Engineer: The target is a bacterial BolA family transcriptional regulator: MDSQALYAILAEALPEAELKINGGEGKYSVSVVGSVFEGLTSVKRQQFIYQFINEHINSGEIHAVTMQLQTPSEKLVSEPT
The starting nanobody, numbered sequentially along its chain, is: QVQLQESGGGLVQAGGSLRLSCAASGTTVSDNVDGWYRQAPGKEREFVAAINSAGGTAYADSVKGRFTISRDNAKNTVYLQMNSLKPEDTAVYYCAVLEYDESTPKLYQYWGQGTQVTVSS

Predicted complex (target, then binder):
Amino acid sequence: MDSQALYAILAEALPEAELKINGGEGKYSVSVVGSVFEGLTSVKRQQFIYQFINEHINSGEIHAVTMQLQTPSEKLVSEPT
Amino acid sequence: QVQLQESGGGLVQAGGSLRLSCAASGTTVSDNVDGWYRQAPGKEREFVAAINSAGGTAYADSVKGRFTISRDNAKNTVYLQMNSLKPEDTAVYYCAVLEYDESTPKLYQYWGQGTQVTVSS
Repeated sequence: MDSQALYAILAEALPEAELKINGGEGKYSVSVVGSVFEGLTSVKRQQFIYQFINEHINSGEIHAVTMQLQTPSEKLVSEPT
Repeated sequence: QVQLQESGGGLVQAGGSLRLSCAASGTTVSDNVDGWYRQAPGKEREFVAAINSAGGTAYADSVKGRFTISRDNAKNTVYLQMNSLKPEDTAVYYCAVLEYDESTPKLYQYWGQGTQVTVSS
């Protein structure tokens, strides 16, 4: 699956979120910063994102996705080394 | 045995409103991600709205401001309030629940049978 196609799927569903996607050829790293994640555990955040791409995972278009899913507050605190 | 049953579809004039319902059994809507999708003839199924376990929502741009997803946890039911309907909203609307089973650590996606919404000009 083209990484731009994956970006378009998530951007349409989450237009107010900050998205960064790297990778290709079925292996992707996805970073999402959005207030939609407030109140969710890490597993529940992943669950929310998977609903948009689950059919592509099942079809084999996506083989692996690594996710970093943060609220805006968490991104500010976790700004890194 | 997860079952999702949609209702509330029908024929409505442009500018009108409908409320879709999705009654769930065999799963708990408040613990999961619930969604509405639609498929128009000759087109691929597209995302409409979603609500997560903490009440956070997402909407497709084409429906934002007109459609509202909600749920009633006591009735185990998900709703889609559709206002200011347009002919372009004509489609079969599907309820979906994405369930995470911590005991198997697997994701399970369940679909309803669909309900027809037709918006006439």

Analyst: All structures and outcomes here are a model's predictions, not laboratory measurements.

Engineer: What does Asn52Phe do in the binder's CDR2?

Analyst: Computed binding goes down. Asn52 hydrogen-bonds to the backbone of target Val36 and rests against Leu40 and Phe48. The variant has no reliable pose, but phenylalanine's side chain cannot make that bond, which may explain the loss. The starting design remains the incumbent, our best so far.

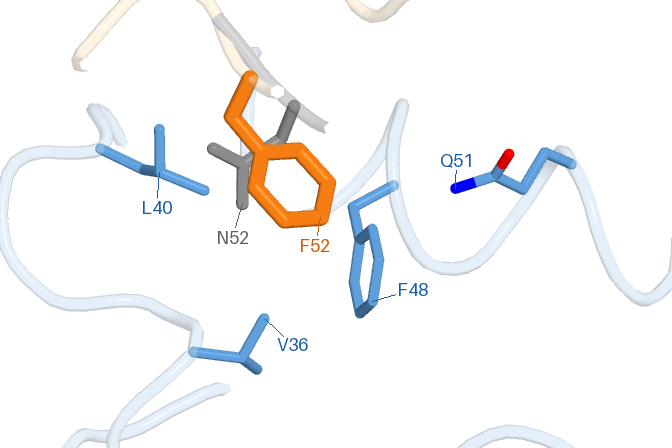
Asn52Phe near target Val36, Leu40, Phe48 and Gln51, with the old side chain gray, the new one orange and target residues blue. These views use one predicted model apiece and draw its polar contacts as dashes; the text counts only contacts that most of the models share.

Engineer: How about Asp31Trp in CDR1 with Ala50Leu in CDR2?

Analyst: The pair ranks lower and is dropped. Asp31 has a backbone hydrogen bond to target Lys44, while Ala50 just grazes target Phe48 and Gln51. Both replacements are bulkier, so crowding is plausible, but the model cannot place the variant confidently and neither swap is isolated.

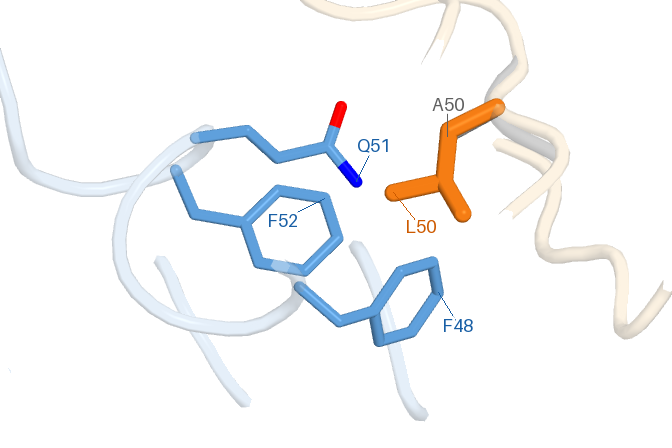
Ala50Leu laid onto the earlier pose, beside target Phe48, Gln51 and Phe52.

Engineer: And Glu99Asp in CDR3?

Analyst: It is predicted to be harmless, with no gain, so the incumbent stays. Glu99 only brushes target Gln47, and aspartate keeps the charge on a shorter arm. A marginal contact may tolerate that, though the variant's pose is uncertain.

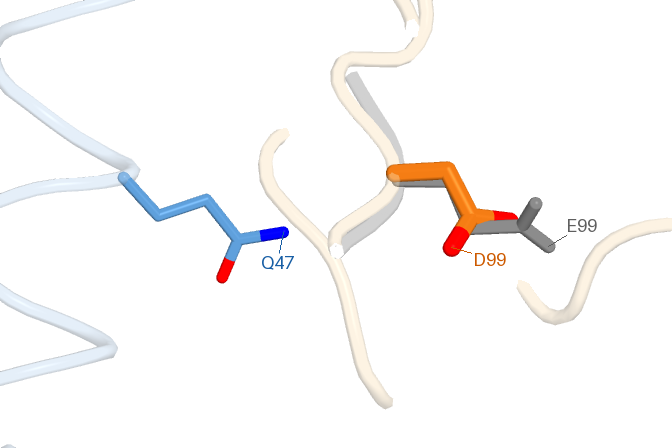
Glu99Asp beside target Gln47.

Engineer: What about Val33Arg in CDR1 together with Leu107Gly in CDR3?

Analyst: That combination is predicted to destabilize the complex, and we leave it. Binder Val33 sits against target Gln47, Phe48 and Gln51, and Leu107 against Gln47 and Tyr50. Arginine brings length and charge to a packed spot, while glycine removes a side chain altogether. Either could hurt, and there is no dependable pose to consult.

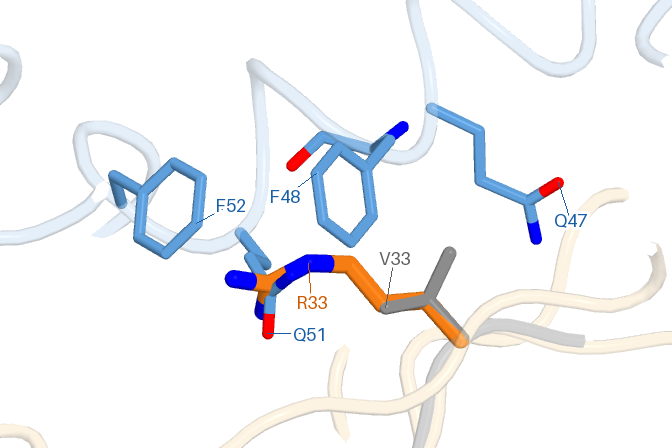
Val33Arg laid onto the earlier pose, among target Gln47, Phe48, Gln51 and Phe52.

Engineer: Suppose the only swap is Ala50Gln.

Analyst: It comes out behind in the prediction, so alanine stays. No clear pose emerges. Alanine's methyl already reaches the edge of target Phe48 and Gln51, so I infer there is little room for a longer side chain.

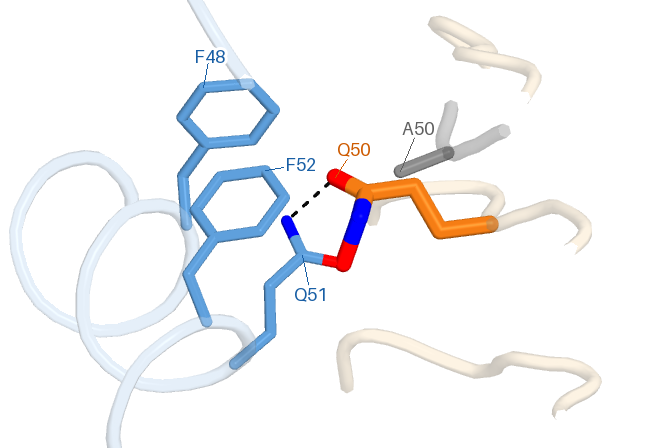
Ala50Gln near target Phe48, Gln51 and Phe52.

Engineer: How does Val33Pro fare alongside Leu98Phe in CDR3?

Analyst: Computed binding is about level, and the incumbent holds. Pro33 still touches target Gln47 and Phe48 but lets go of Gln51. Phe98 keeps leucine's backbone hydrogen bond to Gln47 and its contact with Gln51, while losing the packing against Gln47 and Tyr50.

Elsewhere, binder Tyr100 picks up target Gln47 and Leu107 picks up Asn54, but binder Tyr37 loses its hydrogen bond to the Gln51 backbone. Gains and losses may roughly cancel.

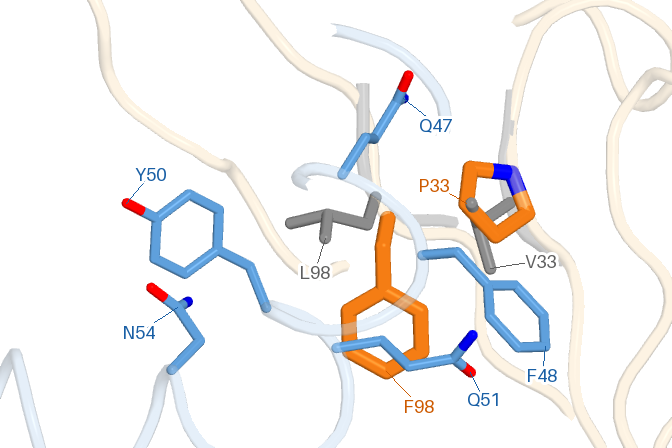
Leu98Phe and Val33Pro with target Gln47, Phe48, Tyr50, Gln51 and Asn54.

Engineer: What happens with Leu107Phe?

Analyst: Computed binding goes up, making this the new incumbent. Phenylalanine keeps leucine's contacts with target Gln47 and Tyr50 and extends to Val43 and Gln46. The broad ring probably covers more of this helical surface, enough to outweigh binder Val33 losing touch with target Gln51.

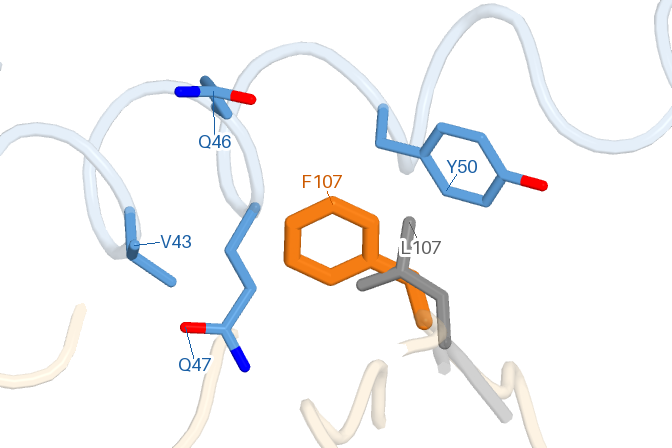
Leu107Phe against target Val43, Gln46, Gln47 and Tyr50.

Engineer: Does Asp31Glu change anything?

Analyst: The ranking hardly moves, so we keep aspartate. Both residues hydrogen-bond to target Lys44 through the backbone, which presumably makes the extra side-chain length unimportant.

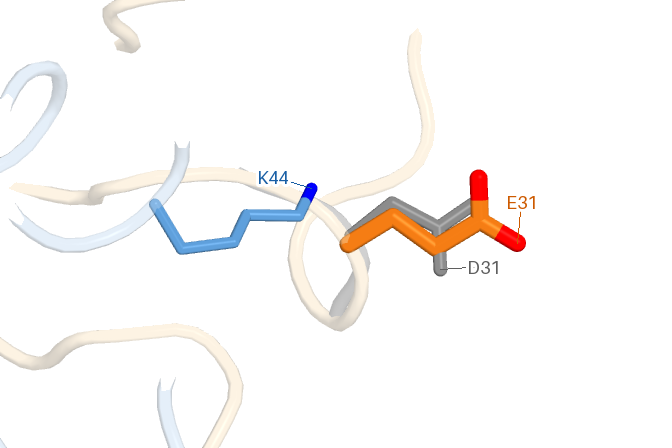
Asp31Glu beside target Lys44.

Engineer: What does the model make of Ser53Arg in CDR2?

Analyst: It is predicted to be very harmful and is discarded. Ser53 lies at the fringe of target Leu40 and Lys44. Arginine would put a large, positive side chain near that lysine, so repulsion or crowding is possible, but the variant's placement is too uncertain to say.

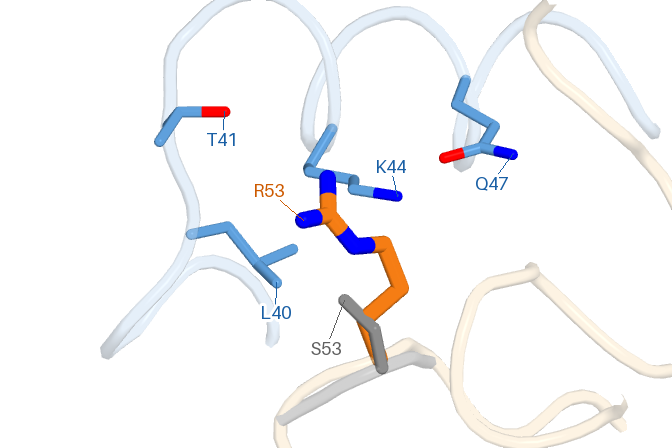
Ser53Arg laid onto the earlier pose, near target Leu40, Thr41, Lys44 and Gln47.

Engineer: And Ala50Ile?

Analyst: That ranks far lower, with no trustworthy pose, and the incumbent is unchanged. Ala50 now nestles against target Phe48. Polar glutamine and hydrophobic isoleucine both fall behind here, as does the pair containing leucine, which suggests that size is the problem.

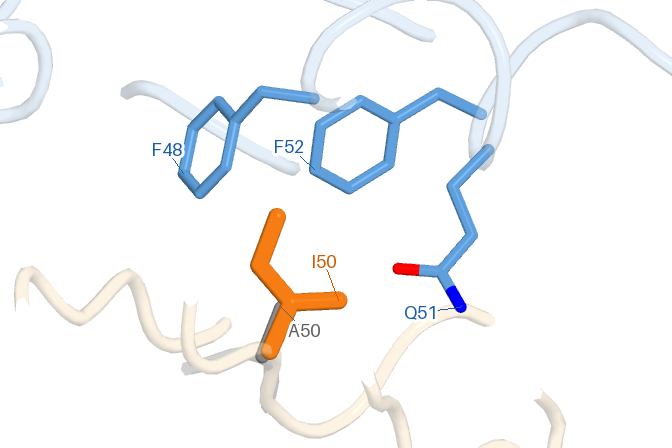
Ala50Ile near target Phe48, Gln51 and Phe52.

Engineer: Where does Leu98Met leave us?

Analyst: It is predicted to stabilize the complex and becomes the incumbent. Methionine retains the backbone hydrogen bond to target Gln47 and the packing against Gln47, Tyr50 and Gln51, and also reaches Asn54. Its flexible, unbranched chain probably follows the helix better than leucine or a rigid ring.

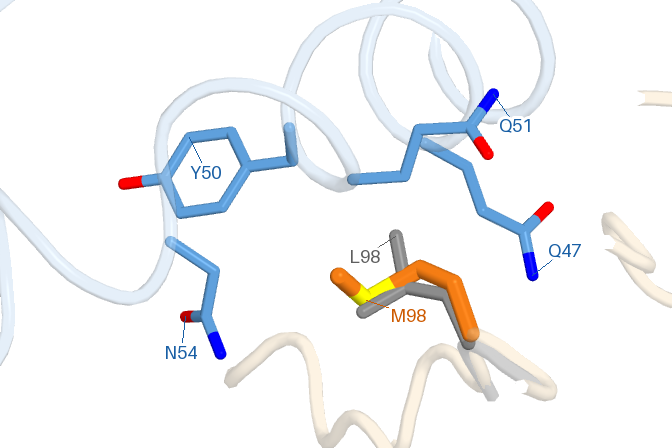
Leu98Met along target Gln47, Tyr50, Gln51 and Asn54.

Engineer: What about Ala54Met in CDR2 combined with Met98Ser?

Analyst: Computed binding goes down sharply, so neither is kept. Binder Met54 touches target Gly39 and Leu40, just as alanine does. Ser98 preserves the backbone bond to target Gln47 but gives up the packing on Gln47, Tyr50, Gln51 and Asn54. That loss is a plausible cause, although this step cannot separate the swaps.

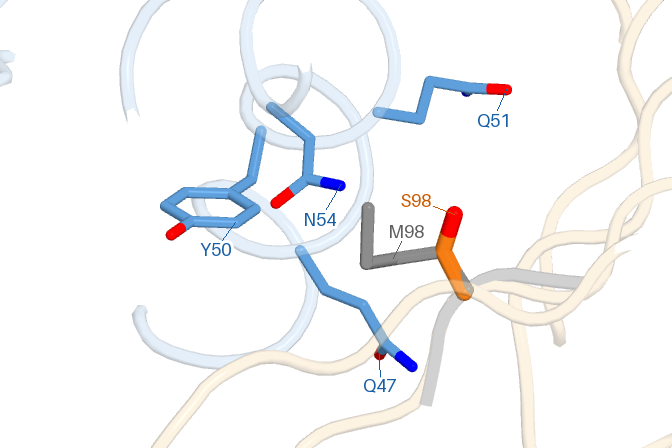
Met98Ser with target Gln47, Tyr50, Gln51 and Asn54.

Engineer: How does Asn52Phe do when paired with Met98Leu?

Analyst: The variant comes out far behind in the prediction and is set aside. The nanobody docks differently. Binder position 52 leaves target Val36, Leu40 and Phe48 for Glu18, Val33 and Pro72, while position 98 leaves its helix for target Val33 and Leu76.

Leu98 was compatible with the original pose, so losing asparagine's hydrogen bond may be what unseats it. Reverting to leucine also surrenders an earlier predicted gain.

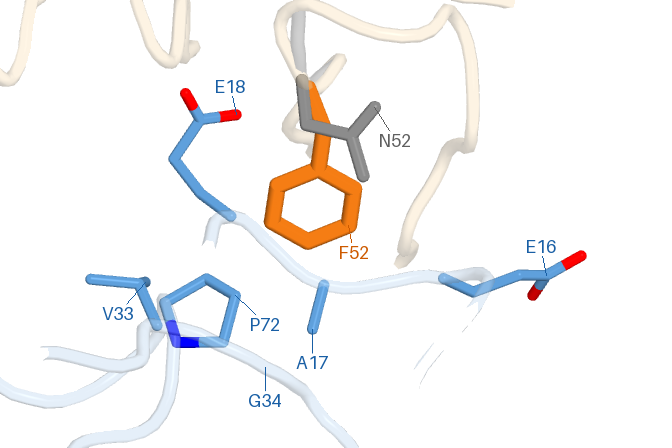
Asn52Phe with the old binder laid onto the new pose, near target Glu18, Val33 and Pro72.

Engineer: What comes of Asp34Met in CDR1 plus Tyr59His in CDR2?

Analyst: Together they are predicted to be helpful, and both join the incumbent. Position 34 has no consistent target contact before or after, and position 59 only skims target Glu12, Ala13 and Pro15 either way.

The change appears nearby, where binder Ser62 gains backbone and side-chain hydrogen bonding to target Glu12. Binder Asp61 also approaches Glu12, an unfavorable meeting of like charges. The effect may be indirect, since the swapped residues' own contacts don't explain it, and neither can be credited alone.

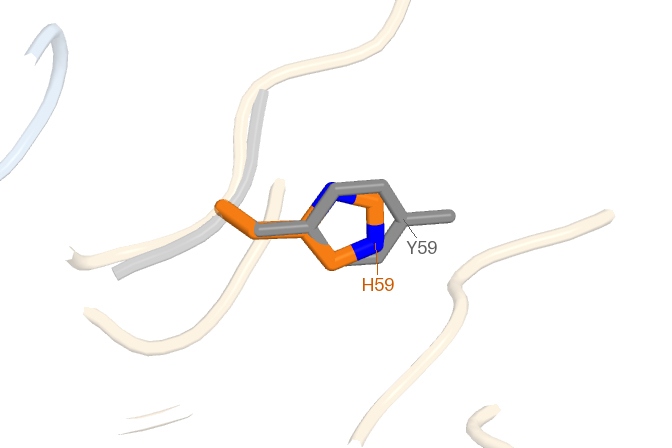
Tyr59His, with no target residue close enough to be drawn.

Engineer: What does Asp31Glu do on this incumbent?

Analyst: Once more, computed binding is essentially unchanged, and aspartate remains. The backbone hydrogen bond to target Lys44 persists with either acidic residue.

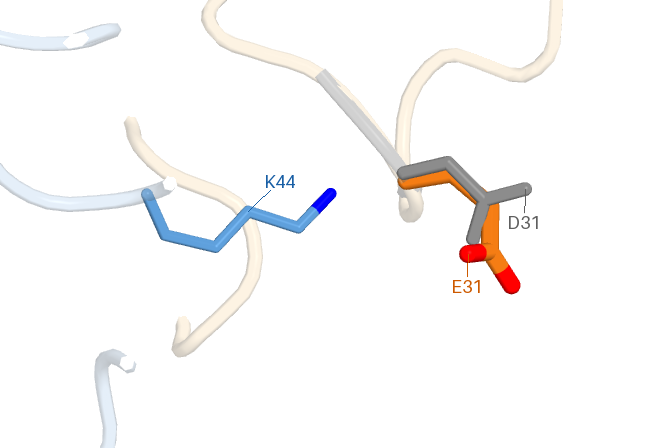
Asp31Glu next to target Lys44.

Engineer: And Glu102Asp in CDR3?

Analyst: It ranks about the same and isn't adopted. Neither residue makes lasting contact with the target, so shortening the side chain probably alters little at the interface.

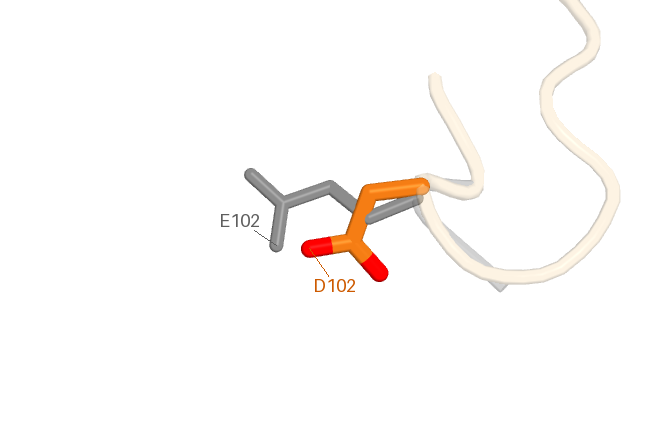
Glu102Asp, with no target residue near enough to be shown.

Engineer: Which design is best overall?

Analyst: The one carrying Asp34Met, Tyr59His, Leu98Met and Leu107Phe. It ranks far higher than the start, though its predicted interface is only moderately confident.

Its sequence is: QVQLQESGGGLVQAGGSLRLSCAASGTTVSDNVMGWYRQAPGKEREFVAAINSAGGTAHADSVKGRFTISRDNAKNTVYLQMNSLKPEDTAVYYCAVMEYDESTPKFYQYWGQGTQVTVSS

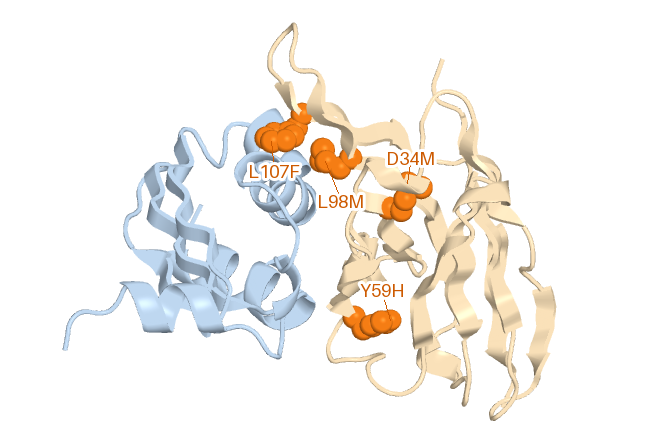
The final complex, with the target pale blue, the binder pale orange and side chains that differ from the start as orange spheres.

Engineer: So what does this target want from a binder?

Analyst: The predictions favor broad coverage of the target's helical surface from Val43 to Asn54. That means a long, flexible hydrophobic side chain at binder position 98 and an aromatic ring at 107, with Val33 and Tyr100 packing alongside. Binder Asn32, Tyr37 and Gln109 add hydrogen bonds to target Gln47, Gln51 and Asn54, respectively.

Around target Leu40 and Phe48, they favor compact CDR2 residues: alanine at 50, serine at 53, and asparagine at 52 to bond with the backbone of target Val36. The framework matters too in the model, with binder Phe47 against target Ala13 and Phe52, Ser62 bonded to target Glu12, and Lys64 in a salt bridge with target Glu16.

They disfavor larger residues at binder position 50, phenylalanine at 52 and arginine at 53. Stripping the side chain at 98 or 107 also looks risky, though that evidence comes only from paired swaps. Exchanging aspartate and glutamate at 31, 99 or 102 offers no predicted gain.